The target was a NADAR domain-containing protein from a sordariomycete fungus, and the binder was an antibody Fv.

Target sequence: MQPQRVRAKKSTDDNPVFFYRPHERHGLFSQWYPSCFTVLNSSVTALVGPHLFSDSPDSCTAFNCAEQFMMYCKAARFSDNPCQSQILNTDNPGDQKKLGQEVKGYDEVSWREVNSAVVEMGNYAKFGQDKRLKEYLLGTGERELVEASVTDRIWGIGFSAKTDVGERMALANRDQWGENKLGKALVAVRARLREEDKGIEVSQK

Starting heavy and light chains: VH: QVQLVESGGGLVKPGGSLRLSCAASGFTFSDYSMTWIRQAPGQGLEWVSYIHFEIPLTYYADSVKGRFTISRDNAKNSLFLQMNSLRVEDTAVYYCARYDIDTDSGVWGQGTTVTVSS VL: DIQMTQSPSSLSASVGDRVTITCRASQSIGNYLNWYQQKPGKAPKLLIYAASSLESGVPSRFSGSGSGTDFTLTISSLQPEDFATYYCQQADTGPQGTFGQGTRLEIK

Co-folded model of the target and the binder:
């Protein structure tokens, strides 16, 4: 029986970092990984428009995972106030996702205009507000980050990488990959956090 | 060979507490995630809780959240379930299981019986 | 939660019979489905994982099929030691996977 180890620390590996479910390898990159973070209410308003807490622009709203933030922003984008409230009062990410699928007034074109920025903002807060998560993300160096979802070709690649065989199959079929929008958002967050560390060092001189 | 031996079951009144233990042998305990599953008399199987082998990731069934706490001691090759505020519906055989991430399935112990009764 | 419904709830069969037990998920779970066998007074034992993969040491008369929402466990020629209760479990949510209510297989 092979050990069930997290693979995030293999420093000589140039292969993509594949992730999918929270309990699997590299699972802390999952939108469903339990992670408490806050986002400034005015930042949400600037991104998606008015939302439940727009009248308190200098306060923050707390979230229990990146999925909750994403679904809250989706409901806010389309002015579905009951759905915003339901999402904040729902702890389970699967149920949060189902609520997001029921957002009234949903328009795919309007959502696609902001959805990458929404996911990026949520993950920026998630990884920026937790020292362990930040160190893990920055420790991936320049490796590609890839959501290995069989069923999601927009946020993931449409391939599993659960086993070593699965990783080889995904790599052999790169020309068939979906958009991997989550992986790309995480790479952007990694770059942003890295630059902010450099800016802090420069400004303190 | 893999062995999982549960203990700590017994009779307790509603509102009481019990601590279940699971002693593991025959594998490297610290390399594996662990679960608790229960089975009420004459009933089916219900997953209860999960603890990851390395990162601080735990899950609880909604029916036990806030009342049960899963923990592990890798030095003692032991898994624990602290059960507080017990209810009659918590009456069950409690199984300790080793979780295999590659198959998403388990190897189970023989169970320990918890009876919550006035 | 993903609901798992087994059919039938119980059945009687004779040694040598072909037996089929079905399991239906309330939403697609891909191939993330396990089958367990439980004998009276014993812990459940894994038979099938990933819908159709036979666990080591399990006799080849057991087979699993299906994907998405509909799954089947088949015993091709029933043996005396196969009288037990059978459970399906969805593993789409990983360790939080839910079980079917069980199918009791009894001797006729």
């Amino acid at each position: 029986m092979q050990p069930q180890r997290v693979r995030a620390k293999k420093s000589t590996d140039d292969n993509p970092v594949f992730f999918y479910r929270p309990h699997e390898r590299h699972g802390l990159f999952s939108q469903w990984y339990p992670s408490c973070f806050t986002v400034l209410n005015s930042s949400v308003t600037a991104l998606v428009g008015p939302h439940l807490f727009s009248d308190s622009p200098d306060s923050c709203t707390a979230f229990n995972c990146a999925e909750q933030f994403m679904m809250y922003c989706k409901a806010a984008r389309f002015s579905d106030n009951p759905c915003q409230s339901q999402i904040l009062n729902t702890d389970n990410p699967g149920d949060q996702k189902k609520l997001g699928q029921e957002v009234k007034g949903y328009d795919e074109v309007s959502w696609r205009e902001v959805n990458s920025a929404v996911v990026e903002m949520g993950n920026y807060a998630k990884f920026g507000q937790d020292k362990r998560l930040k160190e893990y993300l920055l420790g991936t160096g320049e490796r590609e980050l890839v959501e290995a979802s069989v069923t999601d070709r927009i946020w993931g690649i449409g391939f599993s990488a659960k086993t070593d065989v699965g990783e080889r199959m995904a790599l052999a079929n790169r020309d068939q990959w979906g958009e991997n929008k989550l992986g790309k958002a995480l790479v952007a967050v990694r770059a942003r956090l890295r630059e902010e560390d450099k800016g802090i060092e420069v400004s303190q001189k | 060979q893999v062995q999982l031996v549960e203990s700590g079951g017994g009779l307790v009144k509603p509102g009481g507490s019990l601590r279940l233990s699971c002693a593991a042998s025959g594998f490297t305990f610290s390399d594996y995630s662990m679960t608790w599953i229960r089975q009420a008399p004459g009933q089916g199987l219900e997953w209860v809780s999960y603890i990851h082998f390395e990162i601080p990731l735990t899950y609880y069934a909604d029916s036990v959240k806030g009342r049960f706490t899963i923990s592990r001691d890798n030095a003692k090759n032991s898994l624990f379930l602290q059960m507080n505020s017990l209810r009659v519906e918590d009456t069950a055989v409690y199984y300790c299981a080793r979780y295999d991430i590659d198959t998403d399935s388990g190897v189970w112990g023989q169970g320990t019986t918890v009876t919550v009764s006035s | 939660d993903i609901q798992m419904t087994q059919s039938p709830s119980s059945l009687s069969a004779s040694v040598g019979d072909r037996v089929t037990i079905t399991c239906r998920a309330s939403q697609s779970i891909g191939n993330y489905l396990n089958w367990y066998q439980q004998k009276p007074g014993k812990a459940p034992k894994l038979l099938i994982y990933a819908a159709s993969s036979l666990e080591s040491g399990v006799p080849s008369r057991f087979s699993g099929s299906g994907s998405g929402t509909d799954f089947t466990l088949t015993i091709s020629s029933l043996q005396p030691e196969d009288f037990a209760t059978y459970y399906c479990q969805q593993a789409d949510t990983g360790p939080q996977g839910t079980f079917g209510q069980g199918t009791r297989l009894e001797i006729k």

The site centred on a target loop running from Tyr20 to His26, with Tyr33, Pro34, Lys162 and parts of two helices nearby. Numbering is sequential along each chain rather than following an antibody scheme. All structures and outcomes were computed, not measured. Each design was compared with its parent, the best design up to that point.

## Design 1: light 91 and 92

Light Ala91 was changed to Ser and light Asp92 to Tyr. Both original residues hydrogen-bonded to target Arg21 through their backbones. The modelled interaction got weaker. Both bonds survived, so the contacts did not explain the decline, though removing a negative charge near an arginine may have contributed.

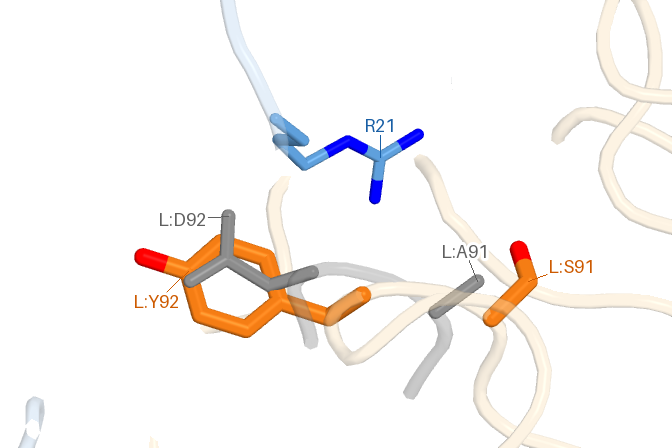
Light Ala91 to Ser and Asp92 to Tyr beside target Arg21, with old side chains gray, new ones orange and target residues blue. Here and below, any dashes link polar atoms that lie close in one sampled model; the text goes by what most predictions agree on, which may be fewer bonds.

## Design 2: light 32 and 94

Light Tyr32, which rested against target Arg21, became Trp, and light Gly94, which grazed Arg21 and His23, became Glu. The modelled interaction was much weaker, and the antibody could not be placed reliably. A larger ring may have crowded Arg21, or the light loop may have needed glycine's flexibility.

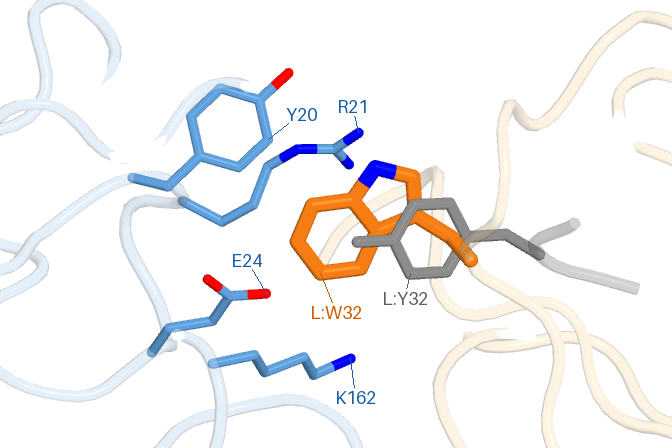
Light Tyr32 to Trp, with target Tyr20, Arg21, Glu24 and Lys162.

## Design 3: heavy 99 and 104

The substitutions were heavy Tyr99 to Leu and heavy Asp104 to Tyr. Tyr99 lay against target His23 and made a backbone hydrogen bond to Gln4. Asp104 formed salt bridges with Arg21 and Lys162 and a hydrogen bond with His23, despite the nearby negative charge of Glu24.

This pair greatly weakened the modelled interaction, leaving no dependable pose. Tyrosine cannot replace a carboxylate between two positive groups, which was a plausible cause, although the ring at 99 was lost too.

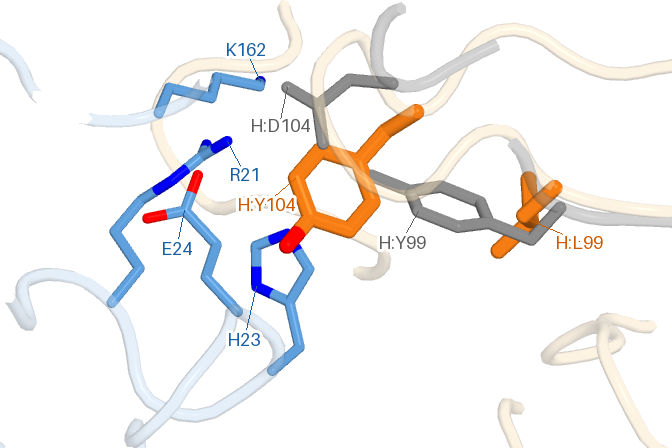
Heavy Asp104 to Tyr and Tyr99 to Leu laid onto the parent's pose, with target Arg21, His23, Glu24 and Lys162.

## Design 4: heavy 32 and 54

Heavy Tyr32, in contact with target Gln4, was changed to His, and heavy Glu54, which only brushed Val6, to Trp. The modelled interaction became far weaker, with the antibody's placement uncertain. Bulk at 54 or poorer packing at 32 could have been responsible.

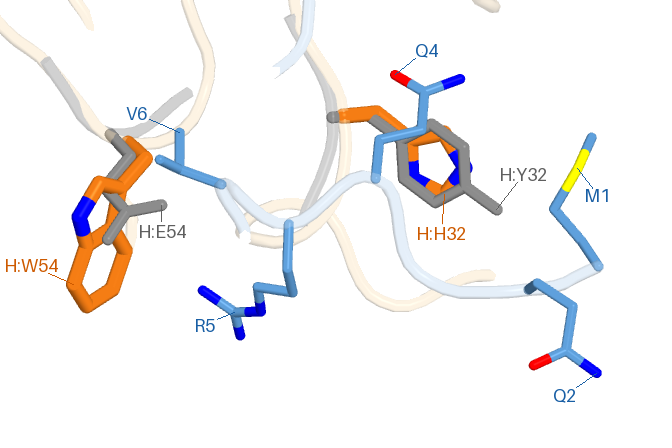
Heavy Glu54 to Trp and Tyr32 to His laid onto the parent's pose, with target Met1, Gln2, Gln4, Arg5 and Val6.

## Design 5: heavy 54 and light 91

This design combined heavy Glu54 to Asp, at the faint contact with target Val6, and light Ala91 to Ser, at the backbone bond to Arg21. A weaker modelled interaction resulted. Asp54 grazed Arg5 and Val6, and Ser91 kept the bond, so no clear cause emerged. Ser91 was shared with design 1, casting suspicion on it without isolating it.

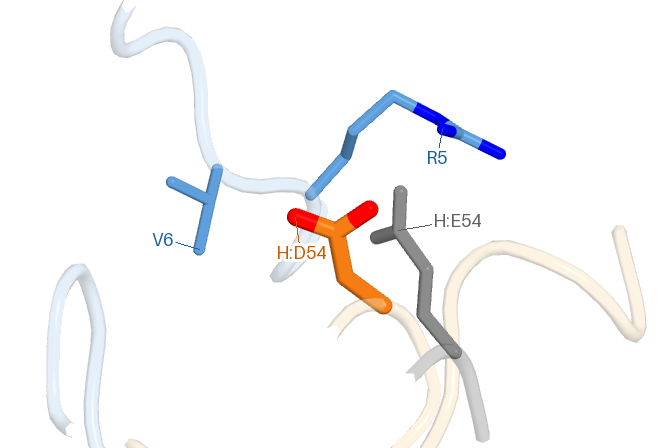
Heavy Glu54 to Asp, with target Arg5 and Val6.

## Design 6: heavy 101 and 106

Heavy Ile101 became Glu and heavy Gly106 became Phe. Ile101 nestled against target Gln4, His23 and Glu24, and its backbone bonded to Lys162, while Gly106 had no consistent contact. The modelled interaction weakened sharply, and no trustworthy complex emerged. Glu101 may have been repelled by Glu24, or Phe106 may have distorted the heavy CDR3 loop.

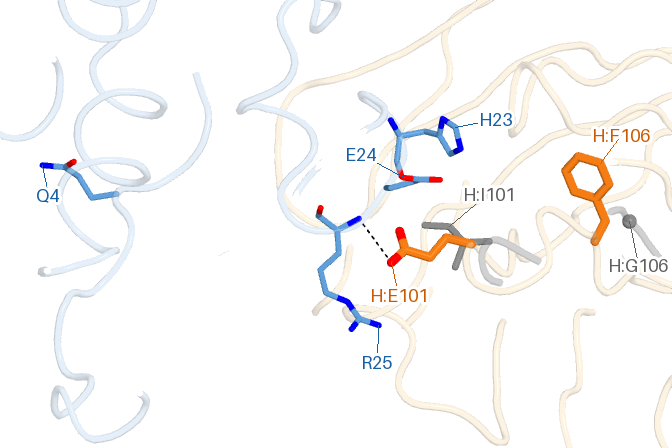
Heavy Ile101 to Glu and Gly106 to Phe, with target Gln4, His23, Glu24 and Arg25.

## Design 7: heavy 54 and 99

Heavy Glu54 to Trp, at the edge of target Val6, was paired with heavy Tyr99 to Gln, where the old residue touched His23 and Gln4. The modelled interaction was far weaker, without a reliable pose. Both Trp54 and the loss of the ring at 99 had appeared in earlier setbacks, so either could have mattered.

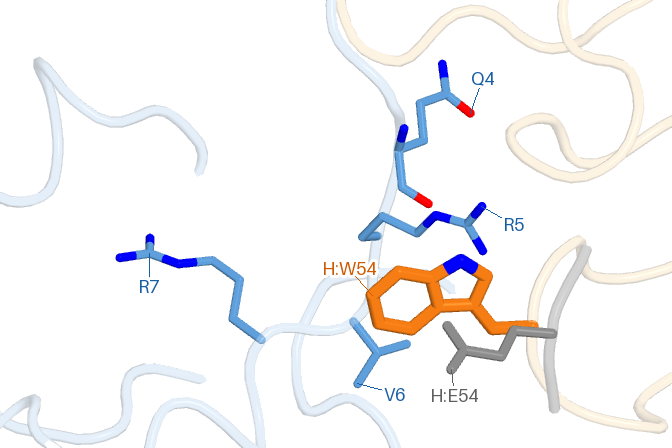
Heavy Glu54 to Trp laid onto the parent's pose, with target Gln4, Arg5, Val6 and Arg7.

## Design 8: heavy 54 and 55

Heavy Glu54 was changed to Lys and heavy Ile55 to Phe. Glu54 had skimmed target Val6, and Ile55 had just reached Pro22 and Tyr33. The modelled interaction got stronger, and this design became the parent.

Phe55 settled against Gly27, Leu28, Tyr33 and Tyr136, whereas Lys54 only brushed Arg132 and Tyr136. Heavy Tyr50 lost its contact with His23, and heavy Leu57 its contact with Pro22. The ring probably filled a largely hydrophobic patch that isoleucine had left open, though the two substitutions were not separated.

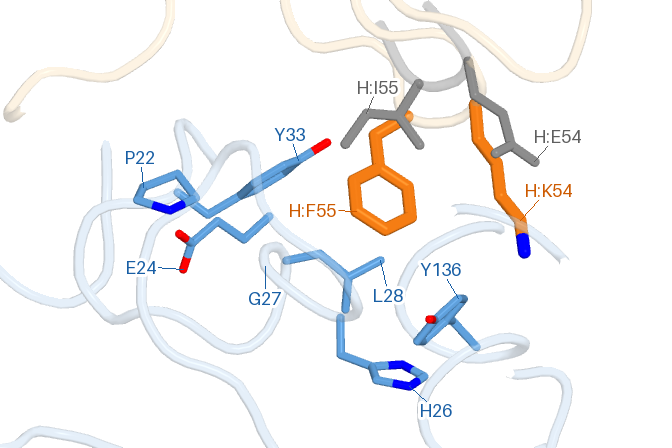
Heavy Ile55 to Phe and Glu54 to Lys, with target Pro22, Glu24, His26, Gly27, Leu28, Tyr33 and Tyr136.

## Design 9: heavy 55 and 102

Heavy Phe55, on the patch around target Tyr33, was returned to Ile. Heavy Asp102, which touched Arg5 and formed a salt bridge with Arg25, became Glu. The modelled interaction got much weaker.

The pose shifted. Ile55 retained only Tyr33, and Glu102 made a backbone bond to Lys162 but no salt bridge. Heavy Asp104 lost its bond to His23, and heavy Asp62 approached the like-charged target Asp95. Reduced packing and a poorly positioned carboxylate may both have contributed.

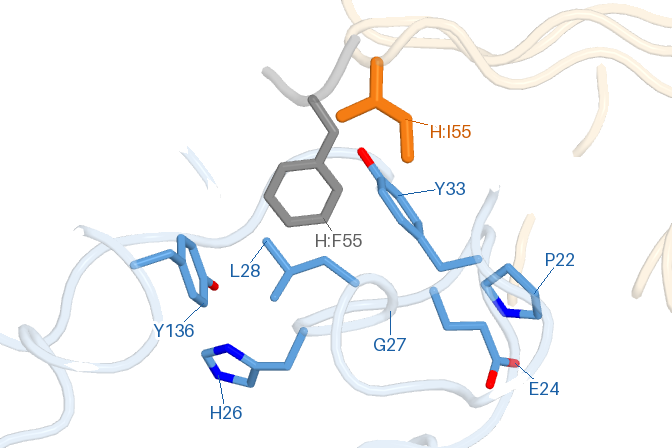
Heavy Phe55 to Ile, with target Pro22, Glu24, His26, Gly27, Leu28, Tyr33 and Tyr136.

## Design 10: heavy 54 and light 93

Heavy Lys54, marginally touching target Arg132 and Tyr136, was returned to Glu, and light Thr93, marginally touching Arg21, became Ser. The modelled interaction strengthened, making this the new parent.

Both new residues stayed peripheral, Glu54 by Tyr136 and Ser93 by Arg21, but heavy Tyr50 regained His23 and heavy Leu57 regained Pro22. Removing a positive charge near Arg132 may have helped, as may the smaller serine. Lys54 was evidently dispensable, which pointed to Phe55 as the likelier source of the earlier gain.

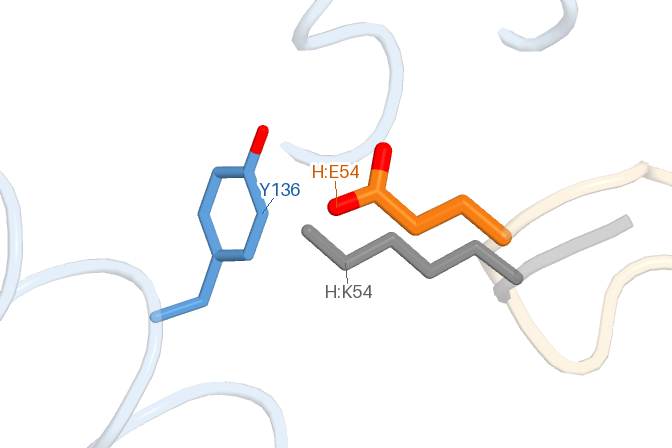
Heavy Lys54 to Glu, with target Tyr136.

## Design 11: heavy 59 and 102

The substitutions were heavy Tyr59 to Leu and heavy Asp102 to Trp. Tyr59 lightly touched target Pro22 and Pro34, and Asp102 paired with Arg25. The modelled interaction weakened greatly.

Leu59 made no lasting contact. Trp102 spread across Gln2, Pro3, Arg25, Lys162 and Thr163, and further hydrogen bonds formed to the target's N-terminal segment. These additions apparently could not offset the missing salt bridge, the missing tyrosine, or both.

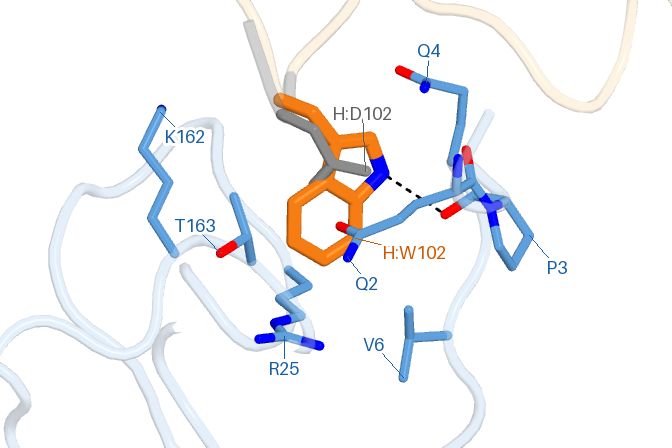
Heavy Asp102 to Trp, with target Gln2, Pro3, Gln4, Val6, Arg25, Lys162 and Thr163.

## Design 12: light 91 and 94

Light Ala91, backbone-bonded to target Arg21, and light Gly94, at the fringe of Arg21 and His23, both became Val. The modelled interaction was much weaker and the binding mode unresolved. Valine branches close to the backbone and may have strained a loop suited to small residues, consistent with the earlier designs at these positions.

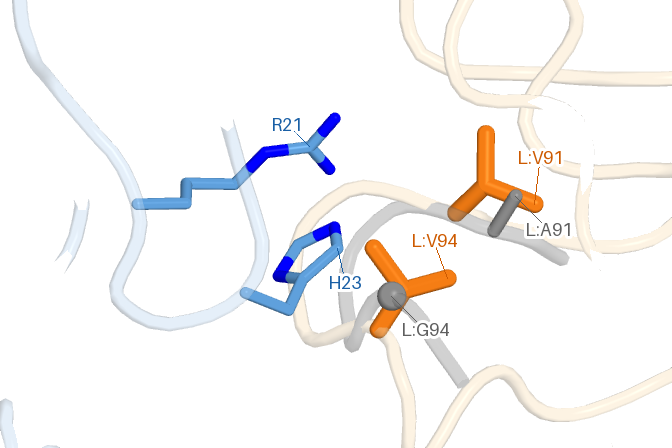
Light Gly94 to Val and Ala91 to Val, with target Arg21 and His23.

## Design 13: heavy 59 and light 92

Heavy Tyr59, which skimmed target Pro22 and Pro34, became Val, and light Asp92, whose backbone held Arg21, became Tyr. The result was a far weaker modelled interaction with no convincing pose. Tyr92 had been compatible with a pose in design 1, so Tyr59 may have mattered more than its slight contacts suggested, although the parents differed.

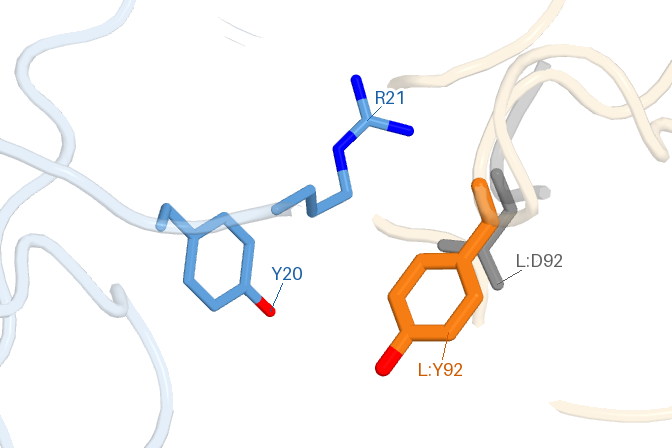
Light Asp92 to Tyr, with target Tyr20 and Arg21.

## Design 14: heavy 55 and 104

Heavy Phe55 and heavy Asp104 were both changed to Trp. Phe55 lay against target His26, Gly27, Leu28, Tyr33 and Tyr136, while Asp104 engaged Arg21, His23 and Lys162. The modelled interaction became far weaker, and the complex could not be predicted with confidence. As in design 3, losing the carboxylate at 104 was a likely cause, so whether Trp could fit at 55 remained unknown.

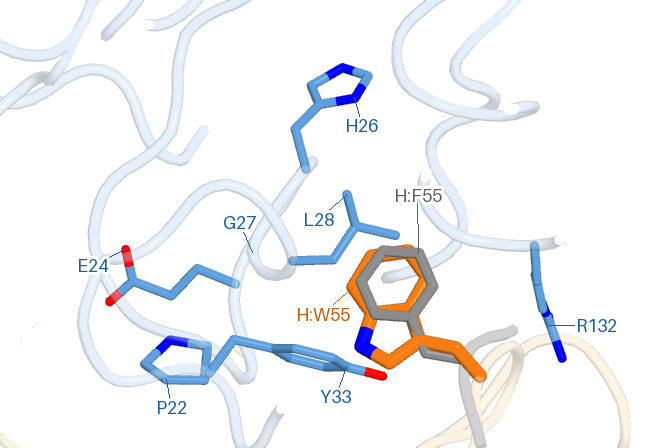
Heavy Phe55 to Trp, with target Pro22, Glu24, His26, Gly27, Leu28, Tyr33 and Arg132.

## What the predictions favored

Design 10 was the best overall. It differed from the start by heavy Ile55 to Phe and light Thr93 to Ser, and it had a confidently predicted interface and a much stronger modelled interaction.

Final heavy and light chains: VH: QVQLVESGGGLVKPGGSLRLSCAASGFTFSDYSMTWIRQAPGQGLEWVSYIHFEFPLTYYADSVKGRFTISRDNAKNSLFLQMNSLRVEDTAVYYCARYDIDTDSGVWGQGTTVTVSS VL: DIQMTQSPSSLSASVGDRVTITCRASQSIGNYLNWYQQKPGKAPKLLIYAASSLESGVPSRFSGSGSGTDFTLTISSLQPEDFATYYCQQADSGPQGTFGQGTRLEIK

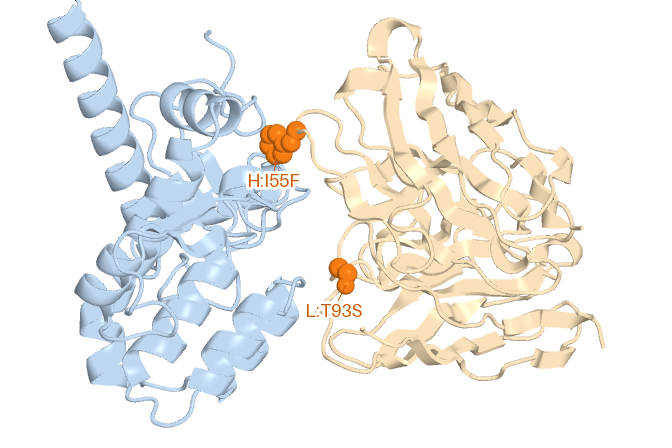
The whole final complex, with the target pale blue, the binder pale orange and side chains that differ from the start as orange spheres.

The predictions favored short acidic side chains facing the target's positive residues: heavy Asp104 at Arg21 and Lys162, and heavy Asp102 at Arg25. Target His23 was best surrounded by aromatic and nonpolar groups, supplied by heavy Tyr50, His52, Leu57, Tyr99 and Ile101 and by light Pro95. The patch around target Leu28, Tyr33 and Tyr136 suited a phenyl ring at heavy 55. Arg21 was further held by light Tyr32 and the backbones of light Ala91 and Asp92, in a loop that fared best with small residues at 91, 93 and 94.

Because substitutions came in pairs, the cautions for individual positions remained inferences. The predictions argued against replacing the heavy aspartates at 102 and 104, removing the rings at heavy 59 or 99, placing an acid at heavy 101 beside target Glu24, and adding bulk at heavy 54 or in the light CDR3 loop. They favored filling a loosely contacted hydrophobic patch while keeping the salt bridges intact.